# Minibinder substitutions at the surface of Streptomyces SsgA

Target, the sporulation and cell division protein SsgA: MGQEKPYAGAREAIWWTEAMLQRDGVSLRVVTSFHYTSQDPYAARITFHPDPEEKTGIPWFVERDLLTAGMRARAGAGDVQAWPAPGPAGDPCVMLQIGPSSGRALFRIDAPELREWLTLTHSLVPPGEEAAHVDWRPLERLLAEQA

Starting binder, 75 residues: MSAASLSSASRRERRAARQIAELLRRASGREPTRQDVIILFRVLLAIANGDTNIPDDEYPRAPVRAVGEAILRAQ

The predicted pose of the binder on its target:
């Protein structure tokens, strides 16, 4: 099976790739999925599959705008940060640092393919228009109960 | 952030973000990151729309999980 290209359905964009886990000077290939749905417009679900025999991967929800900003400059704080960097052959990549200070992981991701997938997500929900895809009433009622 | 993003929907977004940040601050005792706010927002939106399951994907974010679980139990 060859490398899968990002694709979009009516409400979602999905991309399967291999993120390169960086550890002690070694790069390990980790099957990784990027999933976006217009029903959850602020976040991307990034799922890492370090053991291909495990059905369930390790999911992280990451702000879409953080990924977009991370393609241009260091973005994020705390448990999730992203920034551009050259790969081993000088190819454009995005570094993604995920996890608490006690157990951070660093992944290298192909920048052209990430850009392609982000472009698909932007066709579903343009940047800055996320709020129009949210029914605010139930959430606002819930938050008022917590005041 | 452009002036166009300050529409009525953007005002609701900013207010919700402030309320969520306060919930996280109370639970953790420290200033939440923007990432923490986004994650709790998506959890609370799911709860508000009737989802009774908080995904395991929130495991390393104890304050987010704690707030989400407490609110879910109150439903």
């Amino acid at each position: 099976m060859g490398q899968e290209k990002p694709y979009a359905g009516a409400r979602e964009a999905i991309w399967w790739t291999e993120a390169m886990l960086q550890r002690d000077g070694v790069s390990l290939r980790v099957v990784t999925s990027f999933h976006y749905t217009s029903q959850d417009p602020y976040a991307a679900r990034i799922t890492f599959h370090p053991d291909p025999e495990e059905k369930t991967g390790i999911p992280w929800f990451v702000e879409r705008d953080l990924l977009t900003a991370g393609m241009r400059a260091r973005a994020g704080a705390g448990d999730v940060q992203a920034w551009p960097a050259p790969g081993p052959a000088g190819d454009p990549c995005v570094m993604l640092q995920i996890g608490p200070s006690s157990g951070r992981a660093l992944f290298r991701i192909d920048a052209p393919e990430l850009r392609e997938w982000l472009t698909l997500t932007h066709s579903l929900v343009p940047p800055g228009e996320e709020a129009a895809h949210v029914d605010w009433r139930p959430l606002e009622r819930l938050l008022a109960e917590q005041a | 952030m452009s002036a166009a993003s300050l529409s009525s929907a953007s005002r609701r977004e900013r207010r919700a973000a402030r309320q969520i940040a306060e919930l996280l601050r109370r639970a953790s005792g420290r200033e939440p990151t923007r990432q923490d706010v986004i994650i709790l927002f998506r959890v609370l939106l799911a709860i508000a729309n009737g989802d009774t399951n908080i995904p395991d994907d929130e495991y390393p974010r104890a304050p987010v999980r704690a707030v989400g679980e407490a609110i879910l139990r109150a439903q």

The site has two parts. Target Y42, V134, W136, P138, L139, L142 and L143 form a largely hydrophobic surface, met mainly by binder helices 1 and 2. Beside it, binder helix 2 meets a strand carrying target F61 and E63, near the acidic target residues D40, D65 and D79.

Everything said here about structures and binding outcomes comes from computational prediction, not measurement. Each candidate is compared with the template, the best design so far. Substitutions are always in the binder, and target residues are labelled as such.

## E13→L and A16→E

With E13→L and A16→E in helix 1, the candidate scores far below the template. Originally, E13 hydrogen-bonds to target Y42, and both positions rest against target W136. The candidate cannot be placed reliably on SsgA, so its contacts are unknown. Removing a hydrogen-bonding group or forcing a charge against the tryptophan could each be responsible.

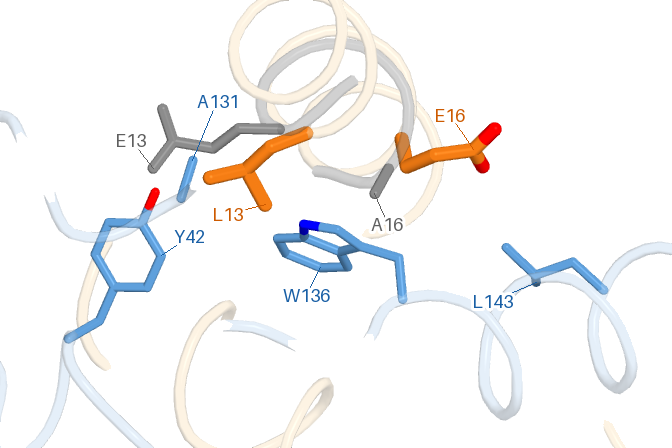
E13→L and A16→E, with old side chains gray, new ones orange, and target Y42, A131, W136 and L143 blue. Dashes in these pictures mark polar contacts in a single prediction; only those that persist from model to model count as bonds in the text.

## T33→I, R34→W and Q35→W

Together, T33→I, R34→W and Q35→W are predicted to destabilize the complex greatly. At the start of helix 2, W34 loses the salt bridge to target E63. W35 lies along the strand but lacks glutamine's hydrogen bonds to the backbone of target F61 and E63. Loop residue I33 makes no lasting contact. Bulk seems a poor replacement for these polar links.

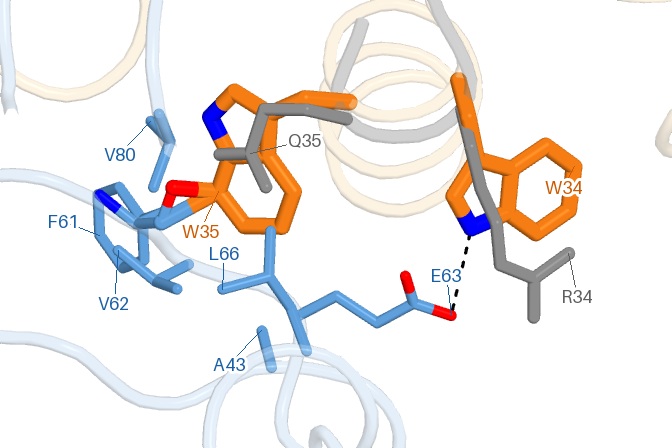
Q35→W and R34→W beside target F61, V62, E63 and V80.

## A16→Y, D57→V and Q75→W

The candidate carrying A16→Y, D57→V and Q75→W scores far below the template. Y16 keeps target W136, hydrogen-bonds to target E140 and, like W75, reaches target L143. Loop residue V57 only grazes target P59. Meanwhile, Q19 loses target L143, and L44 and I47 lose target L142, suggesting that the added rings displace existing packing.

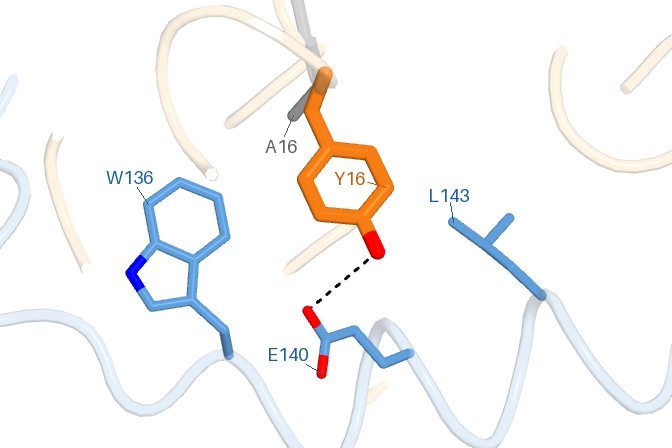
A16→Y with target W136, E140 and L143.

## A48→E and E58→L

Combining A48→E with E58→L is predicted to destabilize the complex. In helix 2, E48 meets target P138 and L142 as alanine does, while loop residue L58 settles against target F61. I47 loses target L142. A carboxylate on a nonpolar patch is a plausible cost, though the pair does not isolate it.

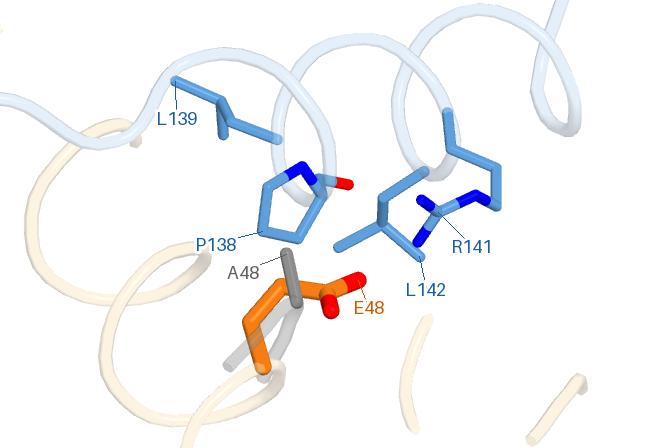
A48→E with target P138, L139, R141 and L142.

## I38→S and F41→V

I38→S and F41→V, both in helix 2, score below the template. S38 gains a hydrogen bond to target E63 but leaves target Y42. Whereas F41 spans target Y42, V134, W136 and L139, valine reaches only the tryptophan. The smaller side chains probably leave this hydrophobic surface underfilled.

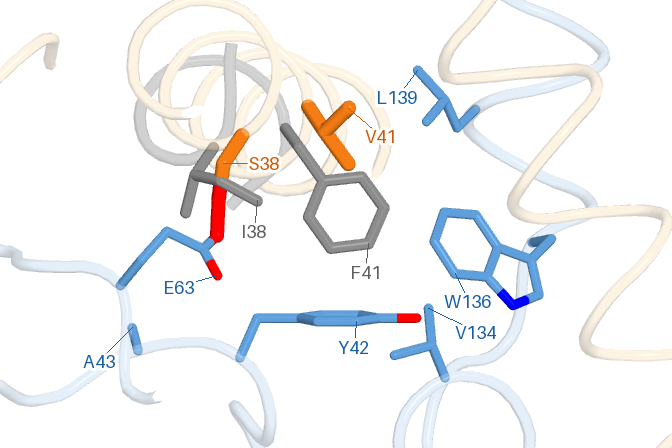
F41→V and I38→S among target Y42, E63, V134, W136 and L139.

## S10→R and F41→Y

S10→R with F41→Y scores above the template, and both are carried forward. In helix 1, S10 merely brushes target A131, while R10 hydrogen-bonds to the backbone of target G128. Y41 keeps a ring against target Y42, W136 and L139, and L44 gains target L139. The benefit may come from adding a polar link while preserving aromatic packing.

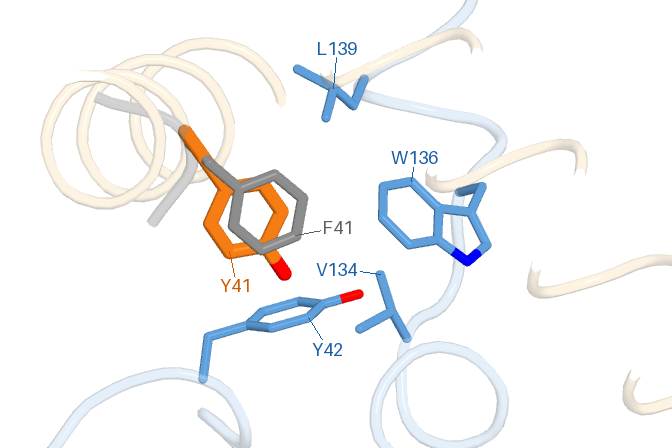
F41→Y among target Y42, V134, W136 and L139.

## A46→K, D57→S and P60→G

A46→K, D57→S and P60→G are jointly predicted to stabilize the complex, and they enter the template. Loop residue S57 rests against target P59, which D57 only skims in the preceding template. Positions 46 and 60 have no persistent target contact on either side of this change, and Y59 loses target W60. These contacts do little to explain the gain.

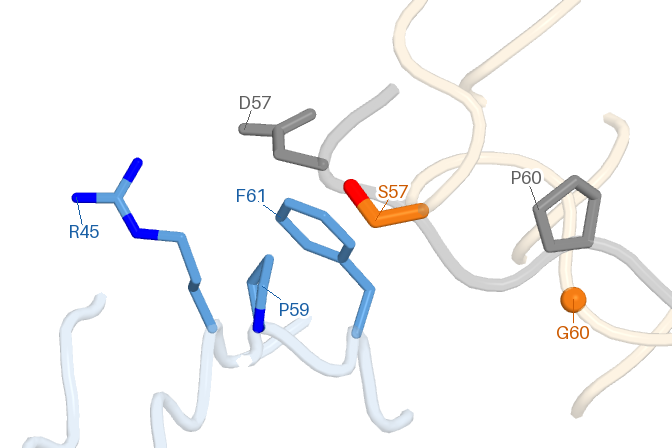
D57→S and P60→G near target R45, P59 and F61.

## R61→S

On its own, R61→S scores above the template and is kept. This loop arginine lies against target D79, whereas serine hardly reaches it. Losing a contact with an acidic residue does not explain an improvement, although a small side chain might suit the loop's shape better.

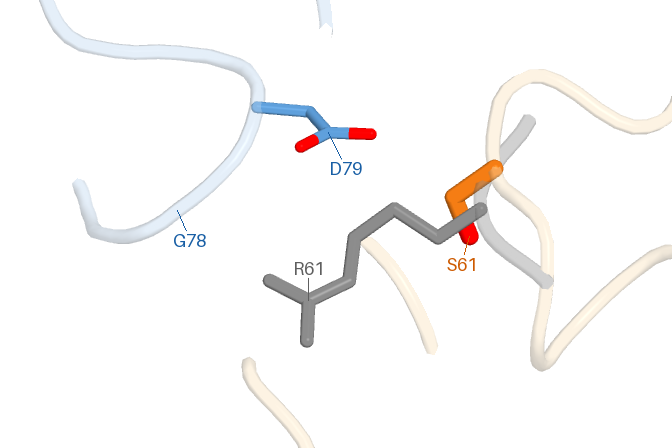
R61→S near target G78 and D79.

## E13→W

E13→W scores level with the template, which keeps its glutamate. Tryptophan still contacts target Y42 and W136. It gives up the hydrogen bond to that tyrosine but also removes a negative charge near target E130, so the effects may cancel.

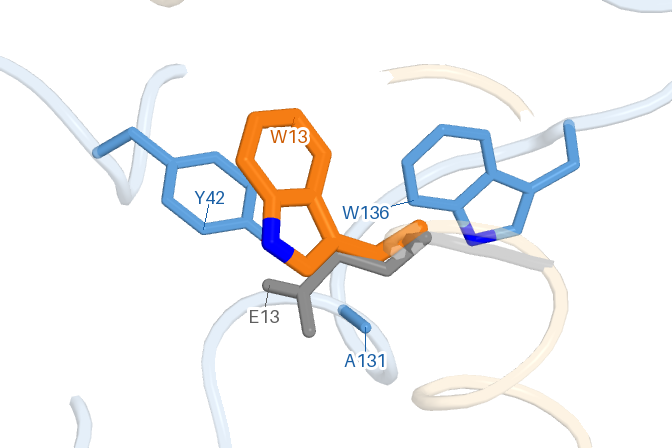
E13→W with target Y42, A131 and W136.

## A9→V and I20→V

The helix 1 pair A9→V and I20→V is predicted to destabilize the complex. V9 keeps target A131 and adds target A132, but V20 nearly loses target L143, and Y41 parts from target V134. Extra bulk at one end of the helix or shorter reach at the other could disturb the fit.

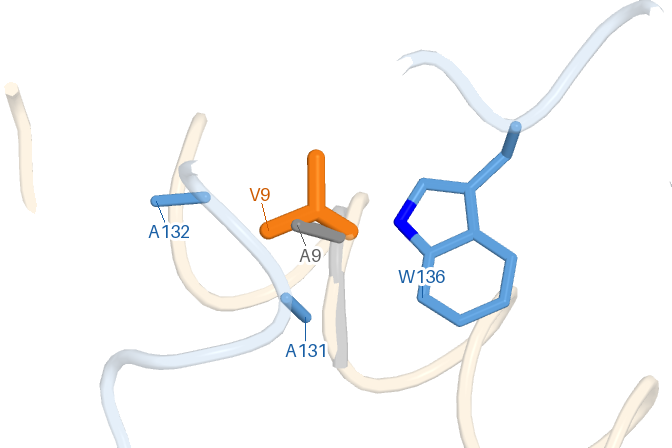
A9→V with target A131, A132 and W136.

## L6→M, I20→V and I71→S

This candidate, with L6→M, I20→V and I71→S, scores below the template. M6 extends from target E129 to target A132, and V20 here retains target L143. In helix 3, S71 trades packing against target L142 and Q146 for a hydrogen bond to the latter. L44 also loses target L142, so uncovering that leucine is a likely cost.

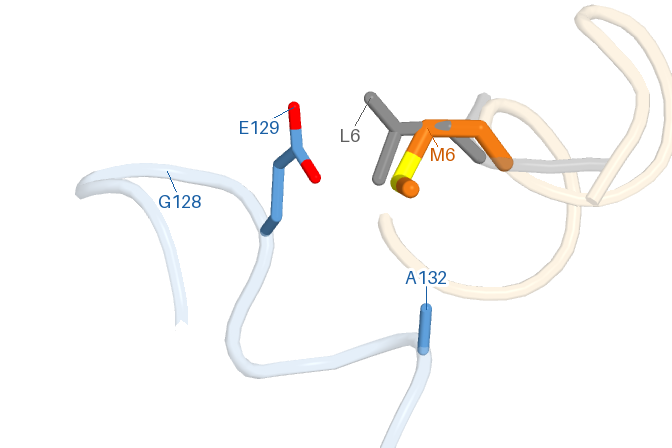
L6→M near target G128, E129 and A132.

## R42→M and Q75→Y

Introducing R42→M and Q75→Y is predicted to destabilize the complex. M42 stays against target D40 and F61 and adds target A43, but cannot form arginine's salt bridge to the aspartate. R15 also loses its bridge to target E140. Closer contact between terminal Y75 and target L142 apparently does not compensate.

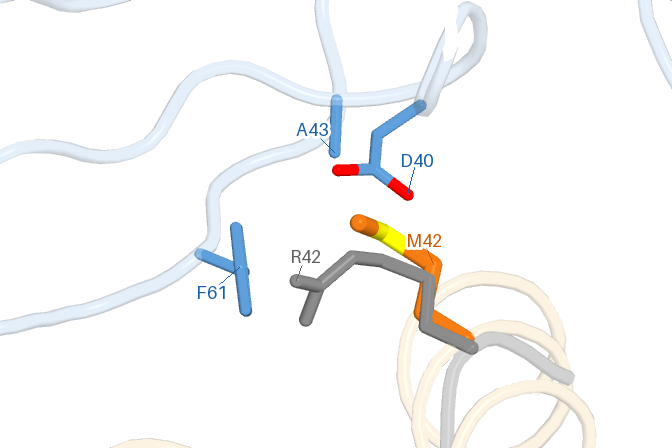
R42→M with target D40, A43 and F61.

## R10→I and Q35→R

With R10→I and Q35→R, the design scores below the template. I10 cannot make the hydrogen bond to the backbone of target G128. R35 keeps the backbone bond to target F61 but drops the one to target E63. Either loss may matter, even with a positive charge moved toward the acidic patch.

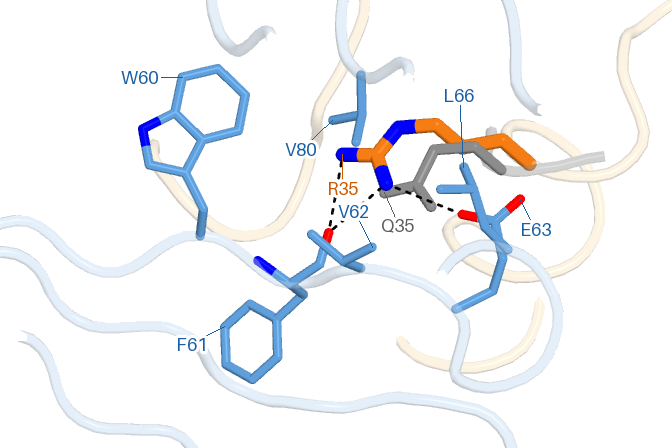
Q35→R beside target F61, V62, E63 and V80.

## R42→F

The single substitution R42→F is predicted to destabilize the complex. The ring touches target D40 but loses both the salt bridge to it and the contact with target F61. Nearby, E58 gains a salt bridge to target R45, while K46 comes close to that same positive charge. The result suggests that arginine's charge and reach both suit this position.

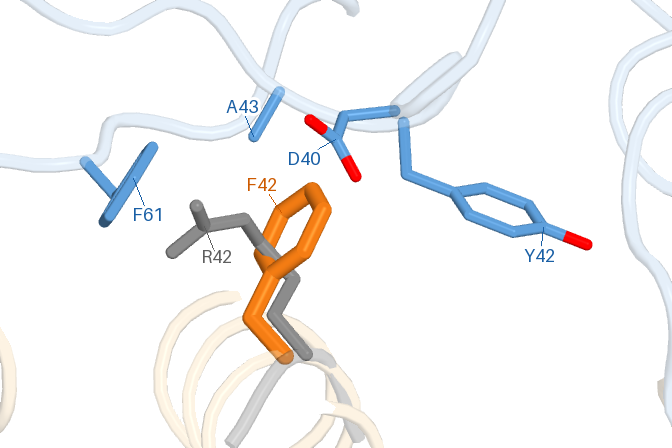
R42→F with target D40, Y42, A43 and F61.

## R12→Y and L44→F

R12→Y plus L44→F scores below the template. Y12 retains target W136 but forfeits the salt bridge to target E140. F44 keeps target L139 and L142 and adds target L143, which I20 loses, while Y41 loses target Y42 and V134. Both the missing charge and crowding by the larger ring are plausible causes.

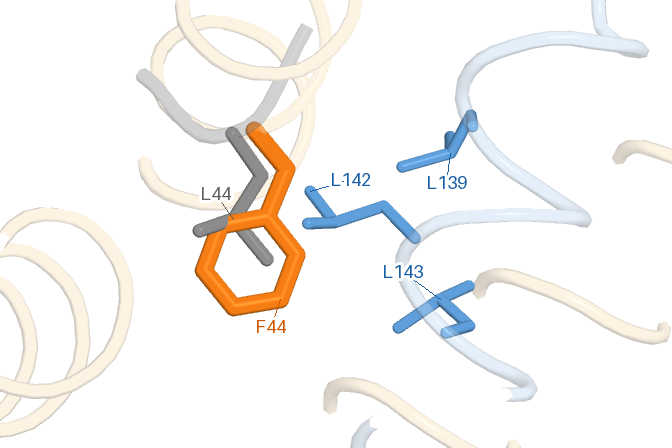
L44→F against target L139, L142 and L143.

## I47→L and A48→V

Late in helix 2, I47→L and A48→V are predicted to destabilize the complex. L47 no longer holds target L142, while V48 adds target L139 to alanine's contacts with target P138 and L142. Both positions remain hydrophobic, so shape probably matters here.

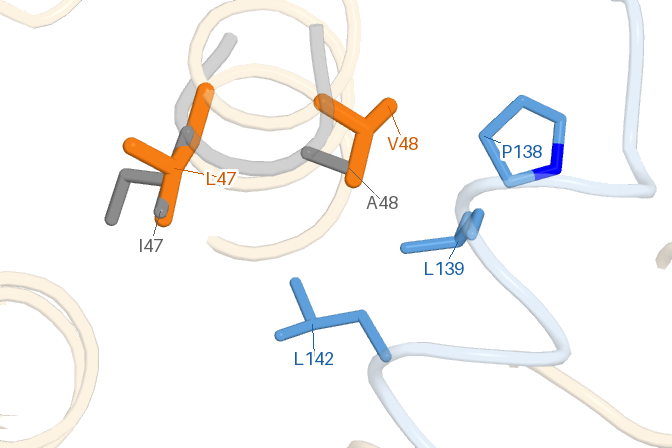
A48→V and I47→L with target P138, L139 and L142.

## I71→V

I71→V scores about the same as the template and is not adopted. Valine preserves isoleucine's contacts with target L142 and Q146, suggesting that the extra carbon is dispensable.

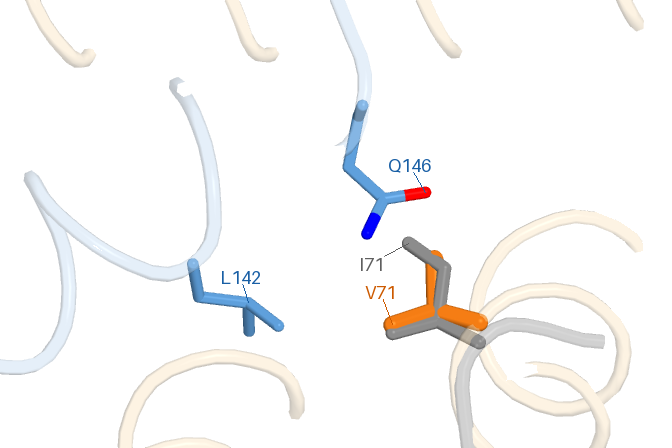
I71→V with target L142 and Q146.

## The final design and what SsgA favors

The best design carries S10→R, F41→Y, A46→K, D57→S, P60→G and R61→S. It scores far above the start, and its interface is predicted with confidence.

Final binder: MSAASLSSARRRERRAARQIAELLRRASGREPTRQDVIILYRVLLKIANGDTNIPDSEYGSAPVRAVGEAILRAQ

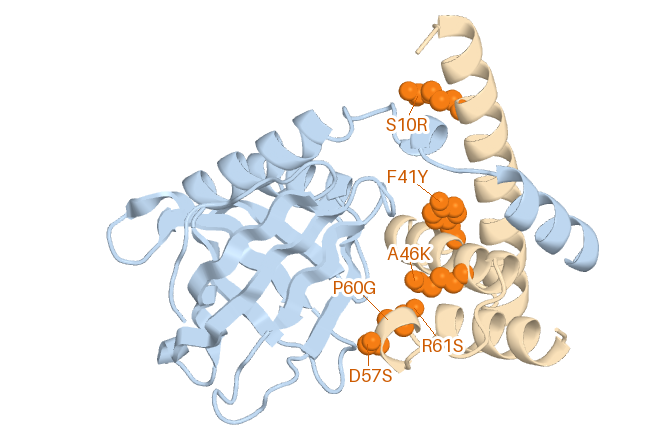
The final complex, with the target pale blue, the binder pale orange and side chains that differ from the start as orange spheres.

The predictions favor a closely fitted hydrophobic center, although most positions are varied only in combination. An aromatic ring at binder position 41 spans target Y42, V134, W136 and L139, with I38 alongside. Aliphatic side chains at 20, 44, 47 and 71 cover target L142 and L143, and alanine appears to suit 9, 16 and 48.

Around this center, the models favor specific polar links: R42 to target D40, R34 to target E63 and D65, and R12 to target E140. Q35 and R10 add hydrogen bonds to the target backbone. Serine is preferred to arginine at binder position 61, while 13 tolerates tryptophan and 71 tolerates valine.

The predictions argue against removing these polar links, shrinking 38 and 41 together, placing acids at 16 or 48, and adding bulk whose new contacts come at the expense of neighboring ones.